Tuning a minibinder against a bacterial single-strand DNA-binding protein

The target, a bacterial single-strand DNA-binding protein: MRVTIEKKTDQLNYEDFLGGVTRIVTIAGVKAGTKEQQYDIAIEGDTRFWRPAVTVLKQLVDAWGDDATEWVGRRAELYGDPEVSFGRDKVGGIRVSRLSHIDGPRTANLTITRGKRGNFTVTPLPDTPTAPPEPTAEEVAACTDVDQLKAMWRNSSPERRQQIEQRVADLNDEPTGDA

The starting binder, a three-helix design of 94 residues: SDEDERIESIREMARRLYQRAQALEREIRNNPELPVEYLFSEFQDLMNRAEYIEFQLDDLDEEDEEVEELFDMMDELKEFMKRLYHMIRRRQAQ

Folding the sequences together gives this model.
């Protein structure tokens, strides 16, 4: 067996958002990067950081203020903007469309490139997620459908996710028809 | 002065970023098995850092000859980065 060491990315990338994919993230922490003035934003439920472009960072500061300790627990809707350019190339970039903890739409006039500015708008997210309630421990224990358990996992706390993962493992080890 | 210190700080950032871009080029050429996703991630980082440098230059007097030199330096860096992007795209197509 040949061992290969693969290089893995440690950040969210524009390619994660192709095809109109959006993602609502909850901020778990913010720290300064180790090179240049760049910030690593930790996200609940993800081992990768969100490293926002300067224009996006300015939108966050405009909306939430410059004390990043106050950002923890707030939510942002991320999307891929295919029109972000580098020179003549449309390379794409991650932007924000909605933010929690704002009272209404906020528009910032920001520099796009040397000599060109644009207006960038964010609109409110609910301060608290509106997702359906997590499944109960009893619902997880009673479920025998692995696909349904995987669907439940997405809407569950860390504690319930552990229970779901254990339940899936238990079902995979059991003979069919064990009722 | 404060502006002179800012100019020198920005010059150092641009120089380091150019070195990072050159290092990425060497990594691409020397390591044909690197995942394209990793290369795009590294390019995204270069792009964000270049944007930061240019935003700082916007606060300076564009008539200043030293500031104009920095803009020229950033133009050269961005041309290099465009070539990097196309190198990564070519690898993606393989």
């Amino acid at each position: 067996m040949r061992v290969t060491i693969e290089k893995k990315t440690d950040q969210l990338n524009y390619e994660d958002f192709l095809g109109g994919v959006t993602r609502i993230v909850t901020i778990a922490g913010v720290k300064a990067g180790t090179k240049e003035q760049q910030y690593d934003i930790a996200i609940e439920g993800d081992t990768r950081f969100w490293r926002p472009a300067v224009t996006v960072l300015k939108q966050l500061v405009d909306a939430w203020g410059d004390d990043a300790t106050e950002w923890v627990g707030r939510r942002a809707e991320l999307y891929g903007d295919p029109e972000v350019s580098f020179g003549r190339d449309k390379v794409g970039g991650i932007r924000v469309s909605r933010l929690s903890h704002i009272d209404g739409p906020r528009t910032a006039n920001l520099t796009i490139t040397r000599g060109k500015r644009g207006n960038f708008t964010v609109t409110p997210l609910p301060d608290t997620p509106t997702a359906p309630p997590e499944p109960t421990a009893e619902e997880v224990a009673a479920c025998t459908d692995v696909d349904q358990l995987k669907a439940m996992w997405r809407n569950s706390s860390p504690e319930r996710r552990q229970q779901i993962e254990q339940r899936v493992a238990d079902l995979n080890d059991e003979p069919t028809g064990d009722a | 002065s404060d502006e002179d210190e800012r100019i020198e700080s920005i010059r150092e950032m641009a120089r380091r970023l150019y070195q990072r871009a050159q290092a990425l080029e060497r990594e691409i050429r020397n390591n044909p098995e690197l995942p394209v996703e990793y290369l795009f991630s590294e390019f995204q980082d270069l792009m964000n850092r270049a944007e930061y440098i240019e935003f700082q230059l916007d606060d300076l007097d564009e008539e200043d000859e030293e500031v104009e030199e920095l803009f020229d330096m950033m133009d050269e860096l961005k041309e290099f980065m465009k070539r990097l992007y196309h190198m990564i795209r070519r690898r993606q197509a393989q």

The binder's second helix runs across a site made largely of target loops, including Thr9 to Asn13 and Lys35 to Gln38, and reaches the target's helical Val54 and Lys58 and strand residue Thr111. Its third helix meets the target's Phe86 to Val91 loop and Arg114, while its first reaches Glu36.

All structures and binding outcomes here come from computation, not experiment. Every substitution is in the binder, and each mutant is built on and compared with the current lead, initially the starting design.

Swapped into the starting design, glutamate in place of Asp58 boosts predicted binding. On the second helix, aspartate hydrogen-bonds to the target's Thr111, whereas the longer glutamate only grazes Thr111 and Lys58, so local contacts do not explain the gain. It may come from small adjustments elsewhere, such as a new hydrogen bond from the binder's Asn48 to the target backbone at Arg51. This mutant becomes the current lead.

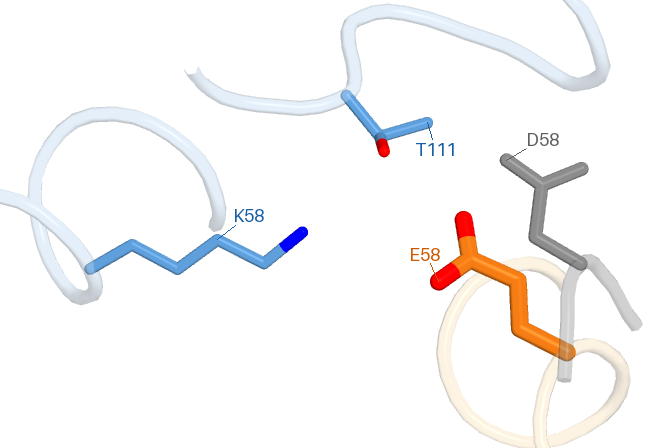
Glutamate in place of Asp58 near the target's Lys58 and Thr111, with the old side chain gray, the new one orange and target residues blue. Dashes in these pictures mark polar contacts in a single prediction; a bond that most other predictions lack is treated as absent in the text.

Consider glycine in place of Ser41 and serine in place of Lys78, which together tend to worsen predicted binding. Ser41, on the second helix, rests against the target's Thr9 and hydrogen-bonds to Gln11 and Asn13; glycine has no hydroxyl and keeps none of these bonds. On the third helix, the short serine gives up most of lysine's contact with the target's Phe86. Either loss could be responsible, and new salt bridges to the target's Arg114 do not compensate. The lead stands.

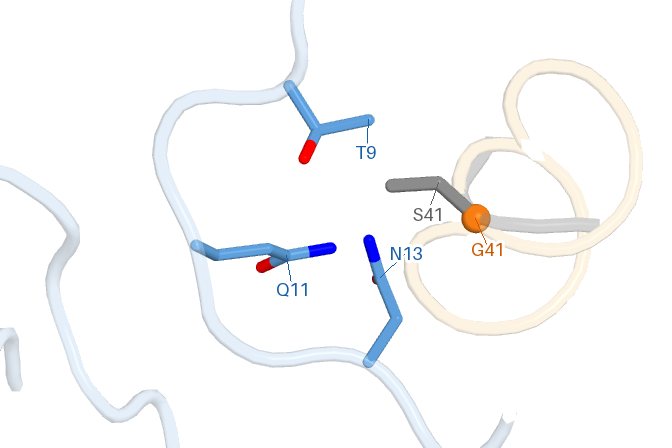
Glycine in place of Ser41, with the target's Thr9, Gln11 and Asn13.

With threonine in place of Asp45 and histidine in place of Met47, the binder's hold is predicted to tighten. Both lie on the second helix. Aspartate only brushes the target's Gln11 in the lead, but threonine hydrogen-bonds to it. Histidine keeps methionine's contact with the target's Phe86 while losing Val91, and the binder's Glu58 now bonds to Thr111. The added hydrogen bonds may explain the gain, and both substitutions are carried forward.

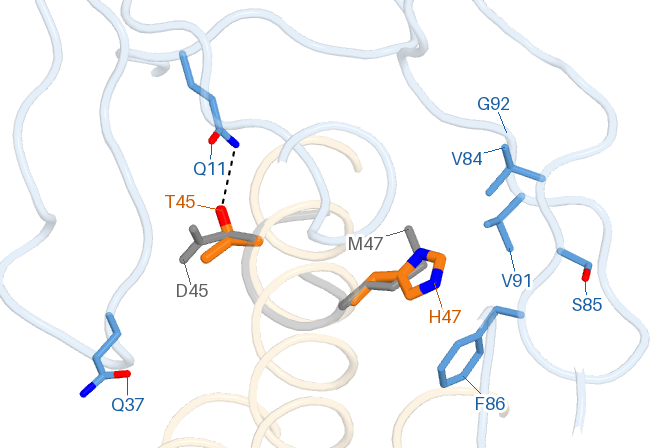
Threonine in place of Asp45 and histidine in place of Met47, with target residues including Gln11, Gln37, Phe86 and Val91.

Introduced into the current lead, arginine in place of Lys78 and tyrosine in place of Lys82 impair modelled binding. Both lysines lie against the target's Phe86. Arginine preserves that contact, but tyrosine sits against Asp89 instead, and the binder's His86 stops packing there. Trading a flexible, positive chain for a bulky neutral ring beside an aspartate may be the cost, though the pair is not separated. Neither is kept.

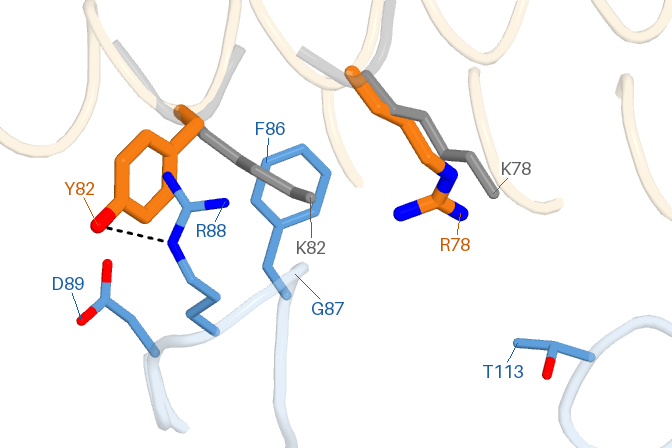
Arginine in place of Lys78 and tyrosine in place of Lys82, beside the target's Phe86 to Asp89.

Take lysine in place of Tyr38, asparagine in place of Ser41, glutamate in place of Arg49 and tyrosine in place of Phe55, which together greatly worsen predicted binding. Asparagine still bonds to the target's Gln11, but loses serine's backbone hydrogen bond and its bond to Asn13. Glutamate removes a salt bridge to the target's Glu36 and brings a like charge toward it. Position 38 loses only a faint contact, and tyrosine at 55 packs as phenylalanine did, so suspicion falls on 41 and 49. The lead is unchanged.

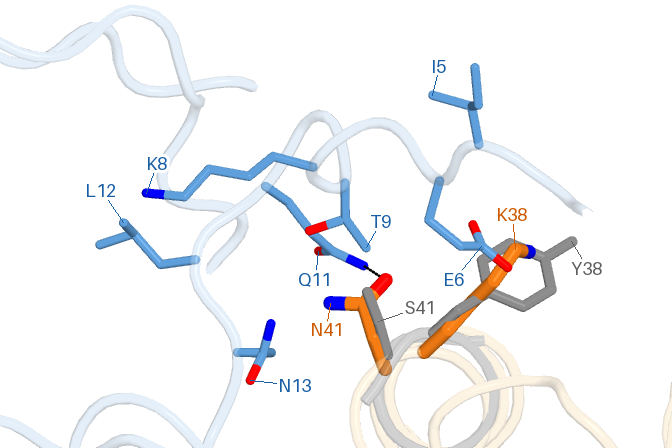
Lysine in place of Tyr38 and asparagine in place of Ser41, with target residues including Thr9, Gln11 and Asn13.

Given leucine in place of Phe40, aspartate in place of Phe55, tryptophan in place of Phe71 and arginine in place of Lys82, the binder's hold is expected to tighten. Leucine and tryptophan keep the existing contacts with the target's Glu15 and Arg114, respectively. Aspartate stays against the target's Val54 and forms a salt bridge with Lys58, which phenylalanine could only lean on. Arginine retains the target's Phe86 and adds a salt bridge to Asp89, despite approaching the positive Arg88. The new charge pairs are plausible contributors, and all four substitutions enter the current lead.

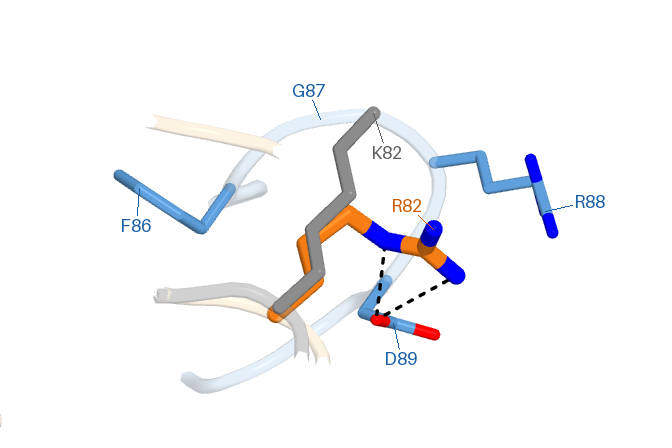
Arginine in place of Lys82, with the target's Phe86, Gly87, Arg88 and Asp89.

Placed in the current lead, histidine in place of Arg20 and tyrosine in place of Glu51 leave predicted binding about the same. Histidine, on the first helix, loses a faint contact with the target's Glu36. Tyrosine reaches further than the loosely engaged glutamate, meeting the target's Phe86 and Thr113 and bonding to the Ser85 backbone. The binder's Thr45 and Arg49 lose backbone hydrogen bonds, perhaps cancelling that benefit. The lead stays.

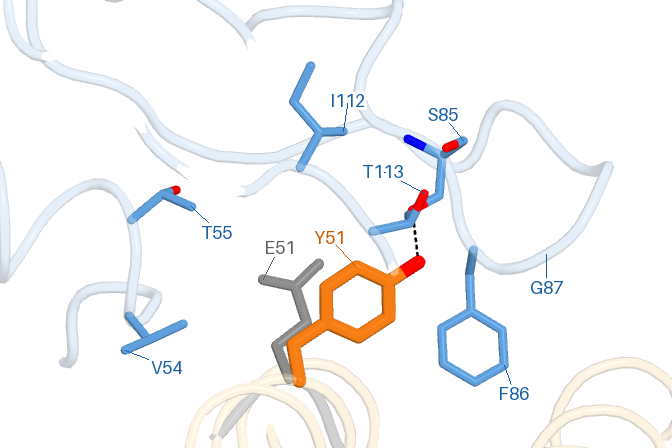
Tyrosine in place of Glu51, with target residues including Ser85, Phe86 and Thr113.

Consider leucine in place of Glu37, asparagine in place of Thr45, alanine in place of Arg49 and valine in place of Tyr52, which tend to leave modelled binding alone. Leucine adds packing against the target's Asn13 and Glu15, asparagine preserves threonine's hydrogen bonds, and valine still meets the target's Gln38. Alanine gives up arginine's bond to the target's Glu36 backbone. Gains and losses may balance along the second helix, and none is adopted.

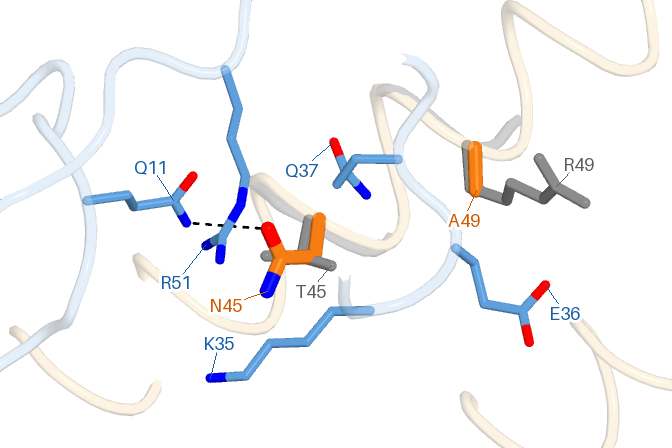
Asparagine in place of Thr45 and alanine in place of Arg49, with target residues including Gln11, Glu36 and Gln37.

With glutamine in place of Arg16, arginine in place of Glu54, threonine in place of Glu58 and aspartate in place of Glu62, the predicted hold stays roughly level. Glutamine loses the salt bridge to the target's Glu36, and threonine loses the hydrogen bond to Thr111. Positions 54 and 62 gain only glancing contacts. Neither lost interaction appears essential in this combination, and the lead remains.

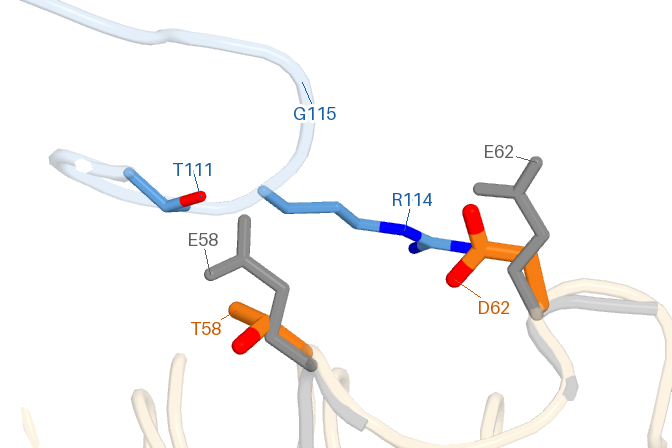
Threonine in place of Glu58 and aspartate in place of Glu62, with the target's Thr111, Arg114 and Gly115.

Swapped in together, alanine in place of Glu42, histidine in place of Phe43, serine in place of Ala50 and histidine in place of Arg82 scarcely alter predicted binding. Alanine drops a salt bridge to the target's Lys35. The ring at 43 keeps the target's Phe86 but not Val91, and serine also settles against Phe86. Histidine at 82 hydrogen-bonds to the target's Arg88 and Asp89, possibly making up for arginine's salt bridge. The lead is retained.

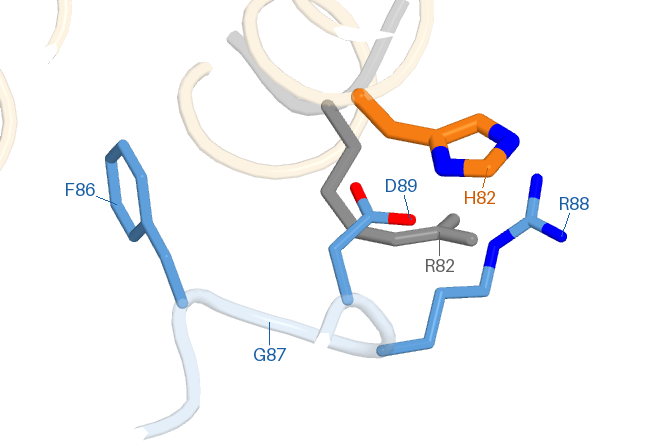
Histidine in place of Arg82, beside the target's Phe86 to Asp89.

Take alanine in place of Arg49 on its own, which tends to leave computed binding alone. Alanine still touches the target's Glu36, without arginine's backbone hydrogen bond. A positive charge therefore seems unnecessary here, although glutamate could still have been harmful earlier through repulsion. The lead keeps arginine.

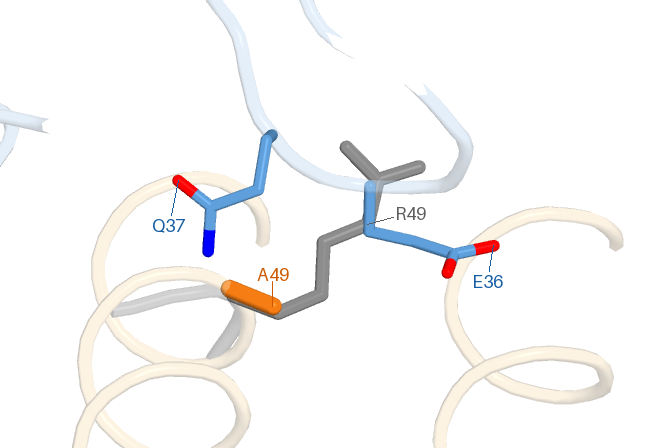
Alanine in place of Arg49, with the target's Glu36 and Gln37.

Provided threonine is present in place of Tyr52, the binder's grip is expected to stay much as it is. Tyrosine packs against the target's Gln38, while the smaller threonine just skims Gln38 and Val54. The ring apparently contributes little, but removing it brings no advantage, so it stays.

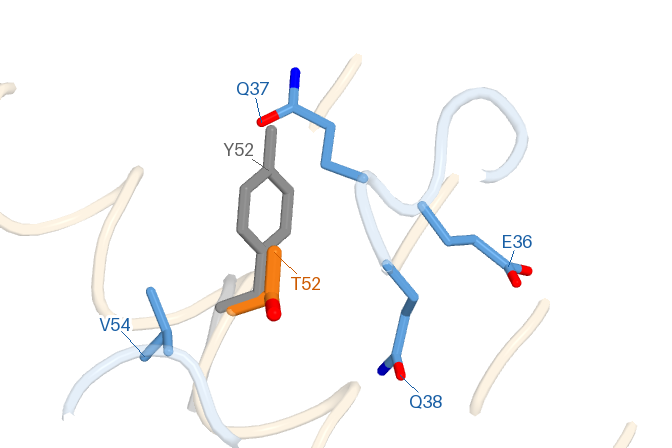
Threonine in place of Tyr52, with the target's Glu36, Gln37, Gln38 and Val54.

Introduced into the current lead, alanine in place of Asp72 does not appreciably alter predicted binding. Neither side chain at this third-helix position makes lasting contact with the target, which probably explains the indifference. The lead is unchanged.

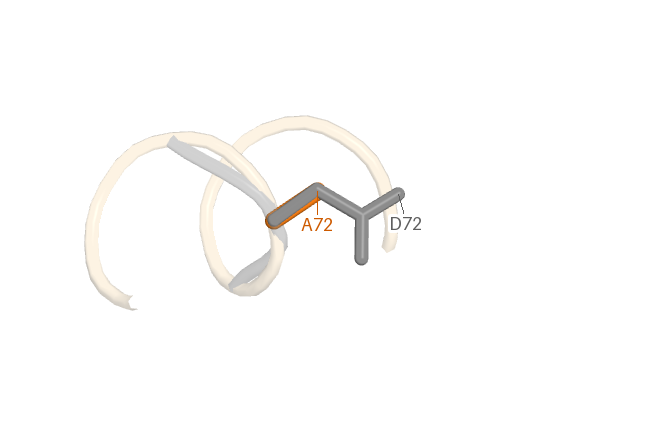
Alanine in place of Asp72, with no target residue near enough to draw.

Consider threonine in place of Tyr52 together with glutamine in place of Glu68, which tend to leave predicted binding where it is. Threonine this time rests on the target's Glu36 and Gln37. Neutral glutamine loses the third helix's salt bridge to the target's Arg114. That pairing seems dispensable, perhaps because water competes well for surface charges. Neither substitution is kept.

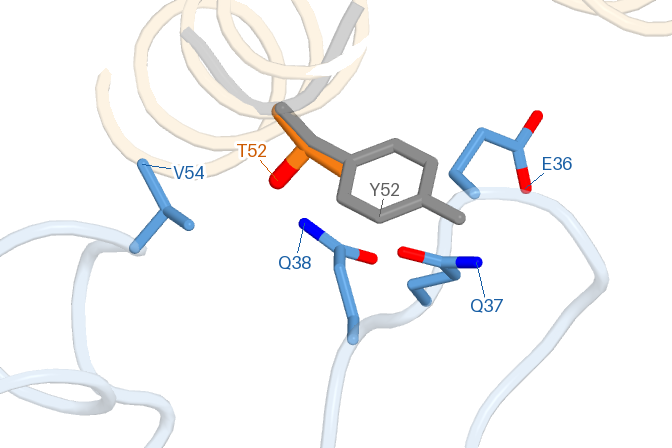
Threonine in place of Tyr52, alongside the target's Glu36 to Gln38 and Val54.

With leucine in place of Glu42 and glutamine in place of Glu51, the modelled hold is about the same. Leucine cannot pair with the target's Lys35, and glutamine, like glutamate, merely brushes the target's Ala53 and Val54. Neither binder charge seems to count for much, and the lead stands.

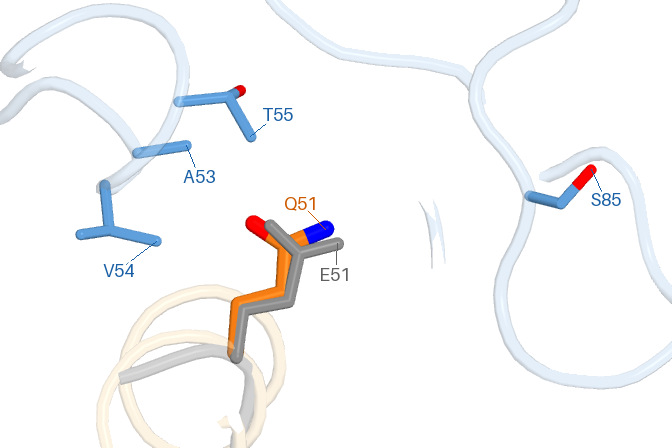
Glutamine in place of Glu51, with the target's Ala53, Val54, Thr55 and Ser85.

Swapped into the current lead, threonine in place of Arg20, isoleucine in place of Thr45, aspartate in place of Glu51 and aspartate in place of Glu68 barely change predicted binding. Isoleucine replaces the hydrogen bond to the target's Gln11 with packing on Gln11 and Lys35, suggesting that position 45 does not need a hydroxyl. Aspartate at 68 keeps the salt bridge to the target's Arg114, and positions 20 and 51 remain marginal. The lead stays.

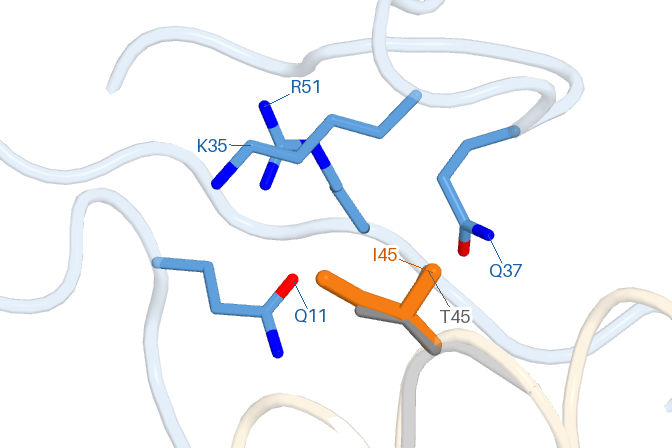
Isoleucine in place of Thr45, with the target's Gln11, Lys35, Gln37 and Arg51.

Take methionine in place of Leu34, glutamine in place of Glu42, valine in place of Phe43 and phenylalanine in place of Asn48, which together greatly worsen predicted binding. Valine loses the ring's contacts with the target's Phe86 and Val91. Phenylalanine at 48 packs on the target's Arg51 and Ala53 but cannot make asparagine's hydrogen bond to the Arg51 backbone. Methionine, in a binder loop, adds contact with the target's Lys7, and the Glu42 salt bridge has been lost before without evident cost. Positions 43 and 48 are thus the likeliest causes, and the mutant is set aside.

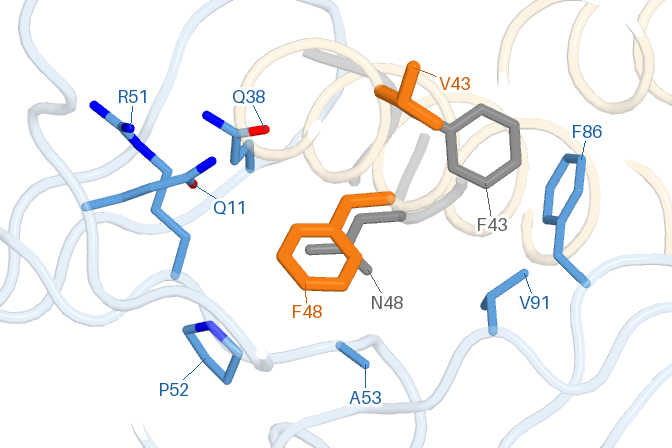
Valine in place of Phe43 and phenylalanine in place of Asn48, with target residues including Arg51, Ala53, Phe86 and Val91.

Given lysine in place of Arg20 and methionine in place of Leu40, the binder's hold is predicted to remain similar. Lysine loses only a slight contact with the target's Glu36, and methionine lies against the target's Glu15 as leucine does. Both swaps are chemically conservative, and neither is adopted.

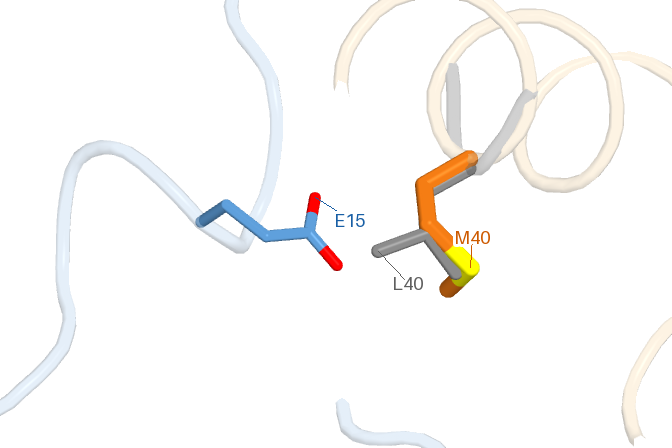
Methionine in place of Leu40, with the target's Glu15.

The best design overall carries Leu40, Thr45, His47, Asp55, Glu58, Trp71 and Arg82. It is predicted to bind far better than the starting design, with a confidently modelled interface.

Its sequence: SDEDERIESIREMARRLYQRAQALEREIRNNPELPVEYLLSEFQTLHNRAEYIEDQLEDLDEEDEEVEELWDMMDELKEFMRRLYHMIRRRQAQ

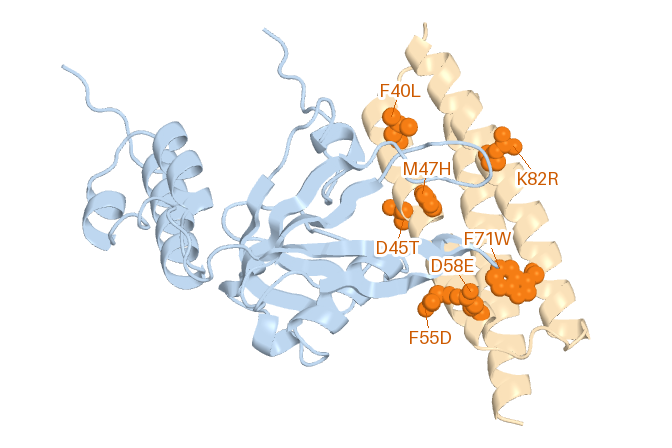
The final complex, with the target pale blue, the binder pale orange and side chains that differ from the start as orange spheres.

The predictions favor a binder whose second helix meets the target's loops with compact polar side chains. Ser41 bonds to the target's Gln11 and Asn13, Asn48 to the backbone at Arg51, and Gln44, never varied, to the backbone at Leu12 and Tyr14. They also favor enclosing the target's Phe86 with a ring at binder position 43, supported by His47, Lys78 and Met81. Binder Asp55 and Arg82 complement the target's Lys58 and Asp89, though histidine also serves at 82. At 58, glutamate is favored over aspartate, with threonine tolerated in combination. Position 45 accepts several uncharged side chains, 40 takes leucine or methionine, and 20, 42, 49, 51, 52, 68 and 72 allow considerable latitude.

The substitutions to avoid are those that strip the hydrogen bonds from Ser41 or Asn48, remove the ring at 43, shorten Lys78, put tyrosine at 82 or point a negative charge from 49 toward the target's Glu36. Each appears only alongside other changes, so these cautions are inferences from the predictions.